Designing an antibody against a trigger factor domain

This site mixes oily and charged chemistry. Its helices present leucine, valine and isoleucine beside lysines and a glutamate, while a neighboring loop carries an arginine among polar residues. A binder has to cover the nonpolar surface without leaving buried charges unpaired.

The target is a bacterial protein containing a trigger factor ribosome-binding domain: MIDISFEINGRRVDPHRMQDALEGAVLQSVKEKITSKIRNIRDQKTGLPPKIRVKGTSIRNLSFDIEGSEEVIKLVKEKLK

The starting antibody Fv is: VH: QVQLKESGPGLVAPSQSLSITCTVSGFSLFLNVVNWVRQPPGKGLEWLGMIWFDGKASYNSALKSRLSISKDNSKSQVFLKMNSLHTDDTARYYCARRDSSGNVYWGQGTTLTVSS VL: DIQMTQSPASLSASVGETVTITCRASGNINNRLAWYQQKQGKSPQLLVYYADRLVDGVPSRFSGSGSGTQYSLKINSLQPEDFGSYYCQHDSLFSDTFGGGTKLEIK

Backbone model:
Amino acid sequence: MIDISFEINGRRVDPHRMQDALEGAVLQSVKEKITSKIRNIRDQKTGLPPKIRVKGTSIRNLSFDIEGSEEVIKLVKEKLK
Amino acid sequence: QVQLKESGPGLVAPSQSLSITCTVSGFSLFLNVVNWVRQPPGKGLEWLGMIWFDGKASYNSALKSRLSISKDNSKSQVFLKMNSLHTDDTARYYCARRDSSGNVYWGQGTTLTVSS
Amino acid sequence: DIQMTQSPASLSASVGETVTITCRASGNINNRLAWYQQKQGKSPQLLVYYADRLVDGVPSRFSGSGSGTQYSLKINSLQPEDFGSYYCQHDSLFSDTFGGGTKLEIK
């Protein structure tokens, strides 16, 4: 399972527990789209999936940080371009 | 470095359609929302619409019936189309993007004149 | 759509004065409010986001405040480079709205 976390304005958020349900739905859609693009990427040595931190000052201006080996990071960046 | 650049027709007759292209570099359209904003000469800023990462667009409700925003992620381009132009649509048209740190990047804008 | 009423529409002030520009929203916008500066012939530049957060590099003489439906931009000790137009913006999930703008002119 791919680990995708969300951070808005420096605070970790859970899409299922946000006060604004529409914001939660947008973040869940982002999670699903990222997952569909990278679901099969694994570190060749450990077999572990990448970890993705999606961050921004609002849900409208997101970027991602990728945690994994250099090779995994390159693969993820290519898929999420 | 992040850049946005608008290109459009410059001069268009009333009742015709406008097409403007925003070409971006330094960021991916995959996770980024891009906005369209216009400014008539000597007047304030007016938000036109935005396009989301999944290709769905939101529009200024007063202009919604005449606007269409789309994109092509592989070409790094966002498109604005406006139908049934009026002389009141004369303005400078911008595309803009806010990054995850709160910085906002505007294109230089392109001027549209709607005149006979 | 939320409507933004910005006041005043124009303001004359001298270098060294302190000015305040206000923005009223037609409904609660939960601090989703930005302030922009636009100098003549230039693209707008963000000064403040999320009501009171200054963009890196913006002088500390600028400050944003407010909550709910009432928001303000304060400029302490005006400098010559501060003259121009200012806009508030509500940035909601599915729409944006700019205020009508404030032209800040040298007295």

Binder residues are marked heavy or light and numbered sequentially along each chain; unmarked residues belong to the target. Each round edits the template, the best design so far, and is compared with it. All structures and outcomes come from computation, not from an assay.

Problem 1. Heavy Phe53 rests on Val26 and Val30, and heavy Gly102 grazes Thr57. What do heavy Phe53Trp and Gly102Ala do?

Solution. The predicted effect is positive, and both edits enter the template. Heavy Trp53 lies along Ser29, Val30 and Lys33, while heavy Ala102 still only grazes Thr57. Light Asp91 gains a salt bridge to Arg60, though heavy Ser100 loses a backbone hydrogen bond to Thr57. The broader ring may cover the helix better, but neither edit is tested alone.

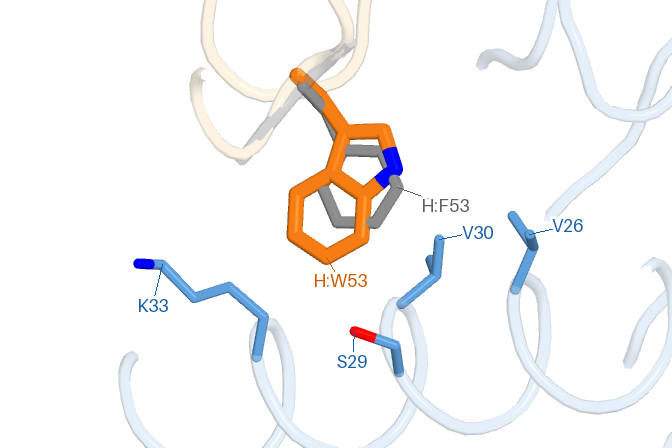
Heavy Phe53Trp near Val26, Ser29, Val30 and Lys33, with the old side chain gray, the new one orange and target residues blue. Here and below, any dashes link polar atoms that lie close in one sampled model; the text follows the consensus of the predictions, so the two can differ.

Problem 2. Heavy Phe30 nestles against Lys33, Ile34, Lys37 and Leu80, and light Asp96 forms a salt bridge with Arg60. How do heavy Phe30Leu and light Asp96Tyr fare?

Solution. The variant ranks far worse, and the template stands. The model cannot place it reliably, so its contacts are unknown. Leucine may underfill the helical patch, and tyrosine cannot balance the arginine's charge.

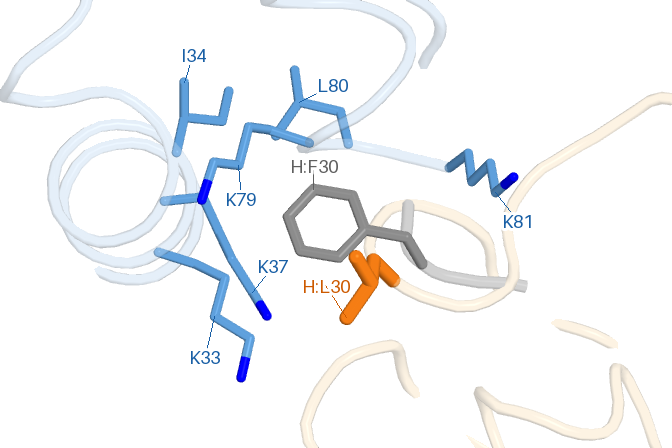
Heavy Phe30Leu with Lys33, Ile34, Lys37 and Leu80.

Problem 3. Heavy Ser100 touches Lys55 and hydrogen-bonds to Ser63, while light Arg32 pairs with Glu23. What follows from heavy Ser100Asp and light Arg32Pro?

Solution. The pair underperforms in silico and is dropped. No dependable binding geometry emerges. Proline cannot keep the salt bridge and may distort its loop, while aspartate may fit the serine's place poorly despite the nearby lysine.

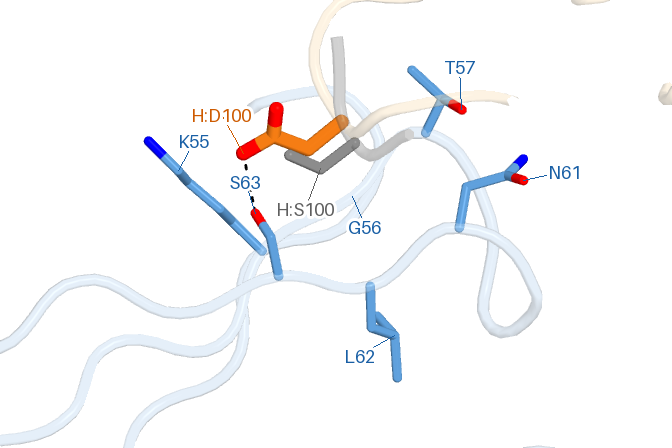
Heavy Ser100Asp with Lys55, Asn61 and Ser63.

Problem 4. Heavy Phe30 sits against Lys33, Ile34, Lys37 and Leu80, and heavy Leu31 meets Val30, Leu62, Ser63 and Phe64. What is the effect of heavy Phe30Tyr and Leu31Phe?

Solution. By the model, this design is less likely to bind, so neither edit is kept. Its placement is uncertain. An added hydroxyl and a bulkier neighbor could crowd a closely fitted, largely nonpolar surface.

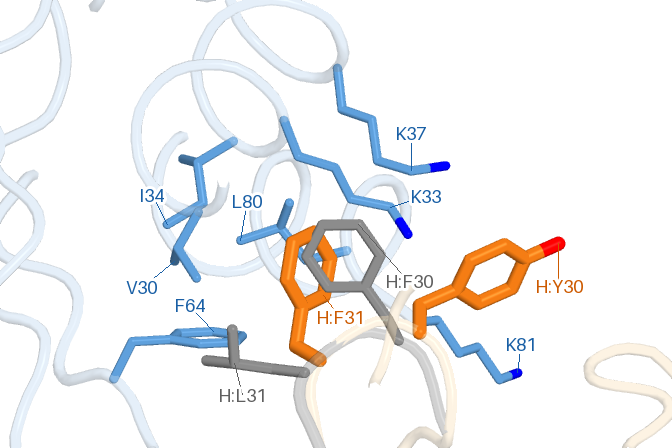
Heavy Phe30Tyr and Leu31Phe with Val30, Ile34, Phe64 and Leu80.

Problem 5. Heavy Ser28 hydrogen-bonds to the Leu80 backbone and touches Lys81, and light Asp96 pairs with Arg60. Where do heavy Ser28Trp and light Asp96Trp leave the design?

Solution. The predicted effect is strongly negative, and the template is unchanged. The complex is too uncertain to inspect. Large rings replace small polar groups, and removing the charge of light Asp96 is a plausible cost shared with round 2.

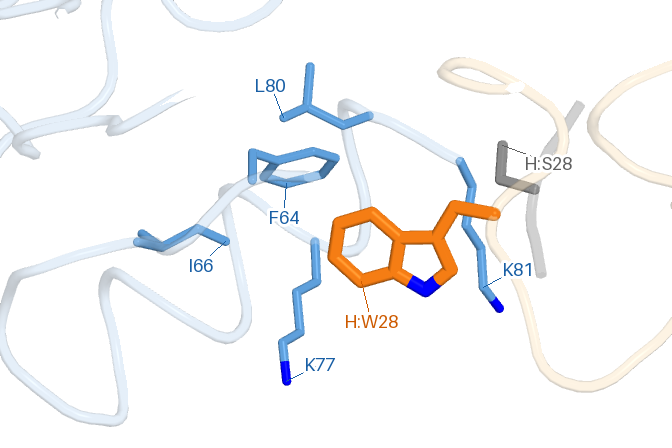
Heavy Ser28Trp with Phe64, Leu80 and Lys81.

Problem 6. Heavy Ser28 hydrogen-bonds to the Leu80 backbone, and heavy Ser100 to Ser63. How do heavy Ser28Lys and Ser100Leu compare?

Solution. They are predicted to destabilize the complex greatly and are discarded. The model settles on no convincing arrangement. Lysine would bring positive charge near Lys81, and leucine has no hydroxyl to offer Ser63. Both sites may simply prefer small polar residues.

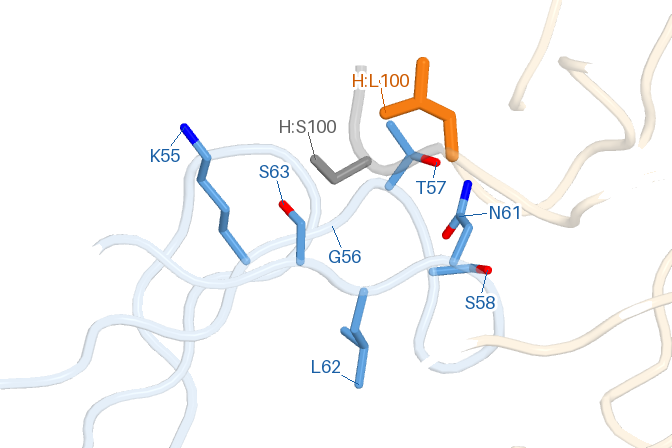
Heavy Ser100Leu, overlaid on the template's pose, with Lys55, Thr57 and Ser63.

Problem 7. Heavy Arg98 leans on Asn61, and light Asp91 forms a salt bridge with Arg60. What happens with heavy Arg98Val and light Asp91Ser?

Solution. This variant outperforms in silico and becomes the template. Heavy Val98 keeps the Asn61 contact, light Ser91 only brushes Arg60, and heavy Ala102 now rests on Thr57. The lost salt bridge appears dispensable in this pairing, perhaps because light Asp96 still serves Arg60. Removing an arginine near a lysine- and arginine-bearing surface may also help.

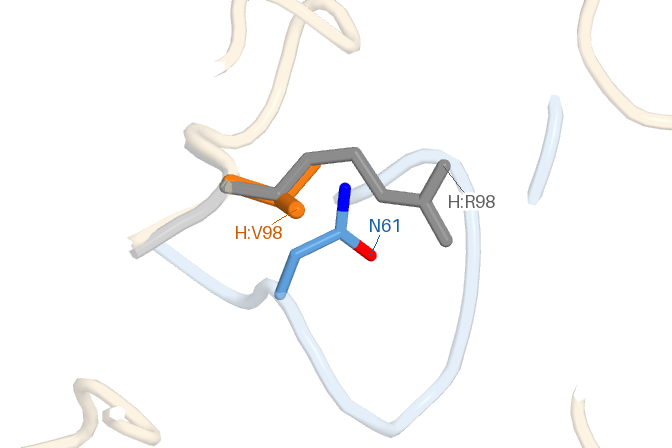
Heavy Arg98Val beside Asn61.

Problem 8. Heavy Val98 contacts Asn61, and heavy Ser101 skims Thr57. What do heavy Val98Tyr and Ser101Asn bring?

Solution. The design ranks much worse and is set aside. Heavy Tyr98 still meets Asn61, and heavy Asn101 skims Lys55. However, hydrogen bonds from the heavy Asp99 backbone to Asn61 and from light Arg53 to Asn9 disappear, as does the heavy Ala102 contact with Thr57. The wide ring may displace its loop.

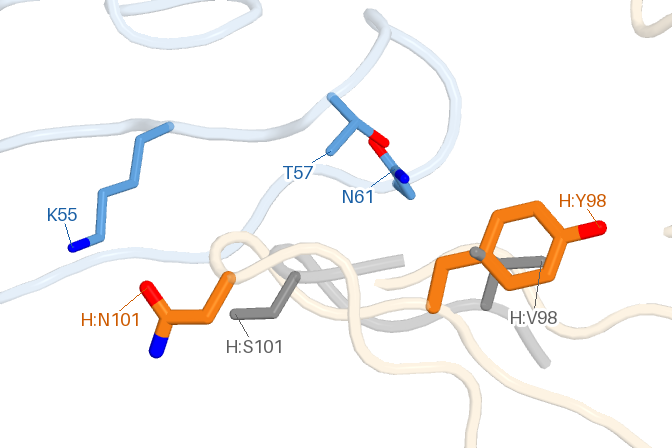
Heavy Val98Tyr and Ser101Asn with Lys55, Thr57 and Asn61.

Problem 9. Heavy Phe30 contacts Lys33, Ile34, Lys37, Phe64 and Leu80, and light Tyr49, in the framework, lies against Thr57. What results from heavy Phe30Val and light Tyr49Leu?

Solution. Binding is far less likely, by the model, and the template stays. Heavy Val30 reaches only Leu80 and Lys81, and heavy Leu31 loses the target's Val30. Light Leu49 keeps Thr57, and light Tyr50 gains contacts with Asn9 and Thr57. Valine is probably too short to fill the space that the ring occupies.

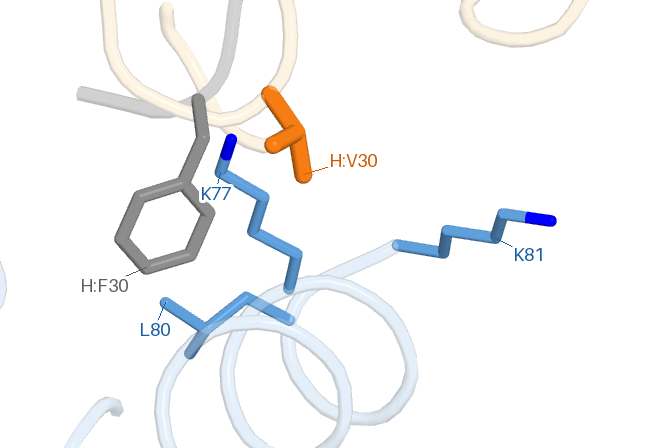
Heavy Phe30Val with Lys77, Leu80 and Lys81, the old binder superimposed on the new pose.

Problem 10. Heavy Ser101 skims Thr57, and the backbone of light Ser92 hydrogen-bonds to Arg60. How does the design respond to heavy Ser101Arg and light Ser92Val?

Solution. The predicted effect is negative, so both edits are left behind. Heavy Arg101 sits near the like-charged Lys55, and light Val92 makes only glancing contact with Arg60. Light Ser91 picks up a backbone hydrogen bond to Arg60, but heavy Asn35 loses its bond to that arginine, and light Arg53 its bond to Asn9. Repulsion and a rearranged arginine site could both contribute.

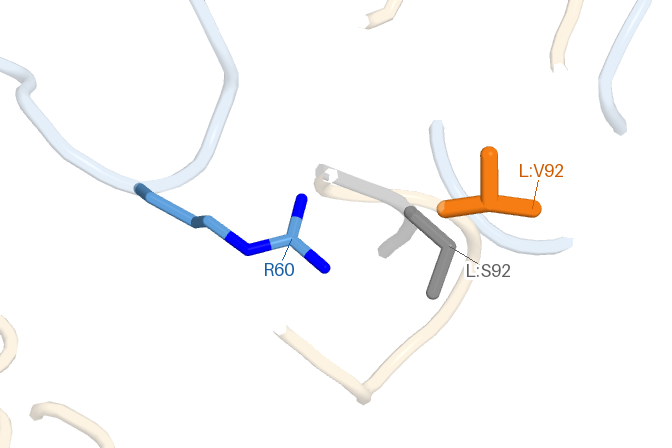
Light Ser92Val beside Arg60.

Problem 11. Heavy Asn32 lightly touches Leu62, and heavy Ser101 skims Thr57. What comes of heavy Asn32Ile and Ser101Asn?

Solution. Together they are predicted to stabilize the complex, and both join the template. Each new side chain remains at the fringe. Heavy Ser100 regains its backbone hydrogen bond to Thr57, while heavy Ala102 loses its contact there. A subtle change in loop shape may be responsible. Since heavy Asn101 is tolerated here, the tyrosine is the likelier cause of the result in round 8.

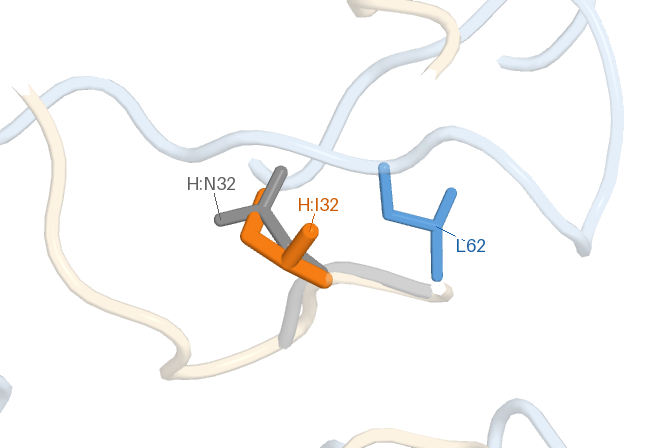
Heavy Asn32Ile beside Leu62.

Problem 12. Neither heavy Gly55 nor heavy Ala57 makes lasting contact with the target. What is the outcome of heavy Gly55Asp and Ala57Thr?

Solution. The variant ranks better and takes over as the template. Neither new residue engages the target steadily, although light Phe94 picks up Leu22. The contacts do not readily explain the gain.

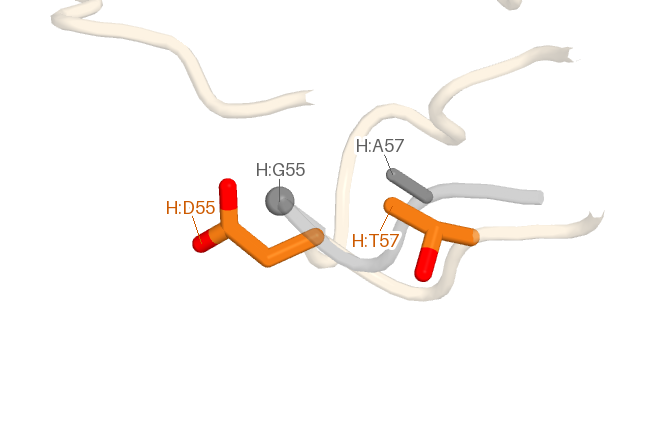
Heavy Gly55Asp and Ala57Thr, with no target residue near enough to draw.

Problem 13. Heavy Phe30 meets Lys33, Ile34, Lys37, Phe64 and Leu80, and light Phe94 covers Leu22. How do heavy Phe30Tyr and light Phe94Gln perform?

Solution. They underperform by a wide margin in silico and are not retained. Heavy Tyr30 keeps only Lys37 and Leu80, light Gln94 has no lasting partner, and heavy Trp52 loses Val26, though heavy Leu31 gains Phe64. Both edits add polarity against oily surfaces, which probably loosens the fit.

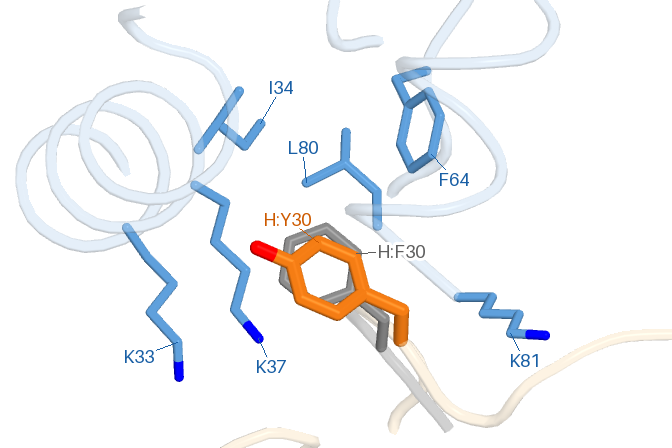
Heavy Phe30Tyr with Lys33, Ile34, Lys37, Phe64 and Leu80.

Problem 14. Heavy Val33 lies against Arg60, and light Tyr50 grazes Asn9. What do heavy Val33Gln and light Tyr50Ala change?

Solution. The predicted effect is sharply negative, and the template holds. Heavy Gln33 hydrogen-bonds to both the backbone and side chain of Arg60, while light Ala50 stays marginal. Light Leu93 gains Val26, but light Phe94 loses Leu22. The contacts leave so large a drop unexplained, and show that extra hydrogen bonds do not guarantee a better design.

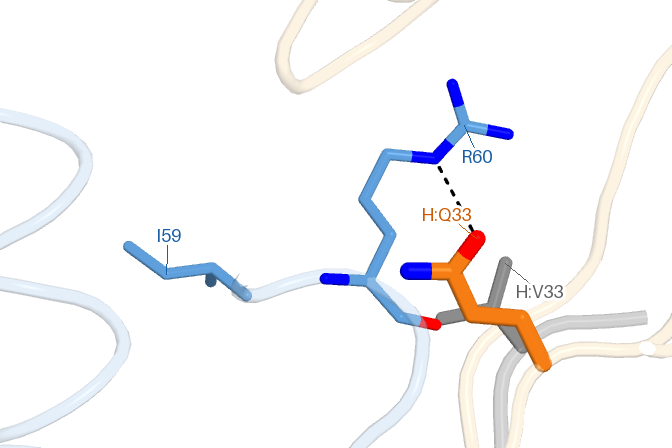
Heavy Val33Gln with Ile59 and Arg60.

Problem 15. Heavy Leu31 touches Val30, Leu62 and Ser63, and light Leu93 touches Leu22, Glu23 and Ile59. What is expected of heavy Leu31Val and light Leu93Ile?

Solution. The model finds this variant much less likely to bind, and it is dropped. Heavy Val31 keeps Leu62 and meets Phe64 but loses Val30 and Ser63. Light Ile93 retains the same partners. Leucine's reach at heavy 31 may matter, though branching next to the backbone could hurt at either site.

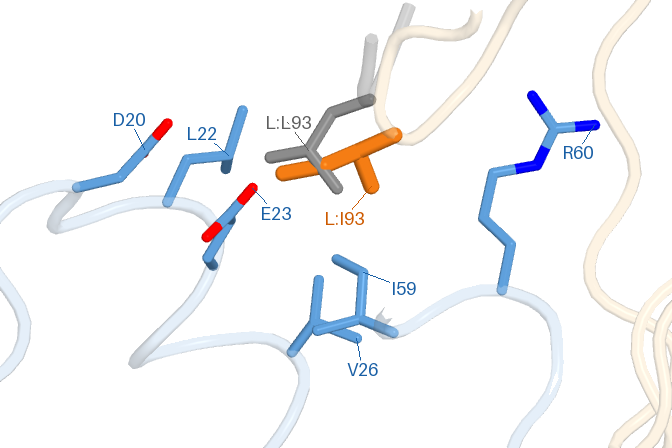
Light Leu93Ile with Leu22, Glu23, Val26 and Ile59.

The overall best is the template from round 12, which ranks far better than the start and has a confidently predicted interface. It carries heavy Asn32Ile, Phe53Trp, Gly55Asp, Ala57Thr, Arg98Val, Ser101Asn and Gly102Ala, plus light Asp91Ser.

Its sequence is: VH: QVQLKESGPGLVAPSQSLSITCTVSGFSLFLIVVNWVRQPPGKGLEWLGMIWWDDKTSYNSALKSRLSISKDNSKSQVFLKMNSLHTDDTARYYCARVDSNANVYWGQGTTLTVSS VL: DIQMTQSPASLSASVGETVTITCRASGNINNRLAWYQQKQGKSPQLLVYYADRLVDGVPSRFSGSGSGTQYSLKINSLQPEDFGSYYCQHSSLFSDTFGGGTKLEIK

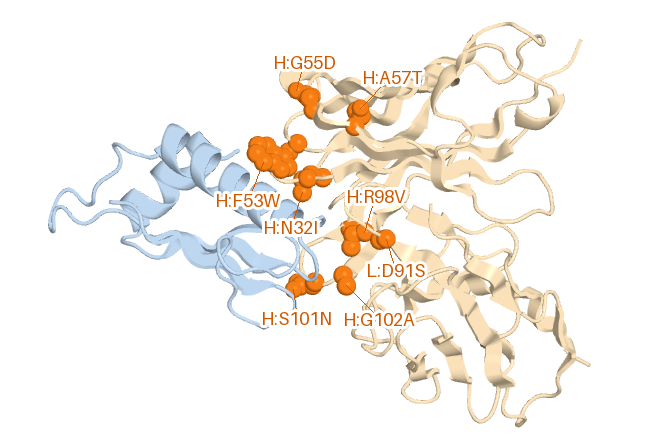
The final complex, with the target pale blue, the binder pale orange and side chains that differ from the start as orange spheres.

Because edits come in pairs, preferences at single positions are inferences. The predictions favor nonpolar coverage of the helices: phenylalanine at heavy 30 against Ile34 and Leu80, leucine at heavy 31 between Val30 and Leu62, tryptophans at heavy 52 and 53 along Val26 and Val30, and light Leu93 and Phe94 over Leu22.

They also favor cradling Arg60 with heavy Val33, Met50 and Trp52, while light Asp96 supplies a countercharge and heavy Asn35 and the light Ser92 backbone supply hydrogen bonds. Elsewhere, the favored designs keep light Arg32 opposite Glu23, light Arg53 at Asn9, small serines at heavy 28 and 100, and a compact, neutral residue at heavy 98.

The predictions argue against shrinking heavy Phe30 or adding a hydroxyl to it, placing bulky rings at heavy 28, heavy 98 or light 96, and bringing positive charge near Lys55 or Lys81.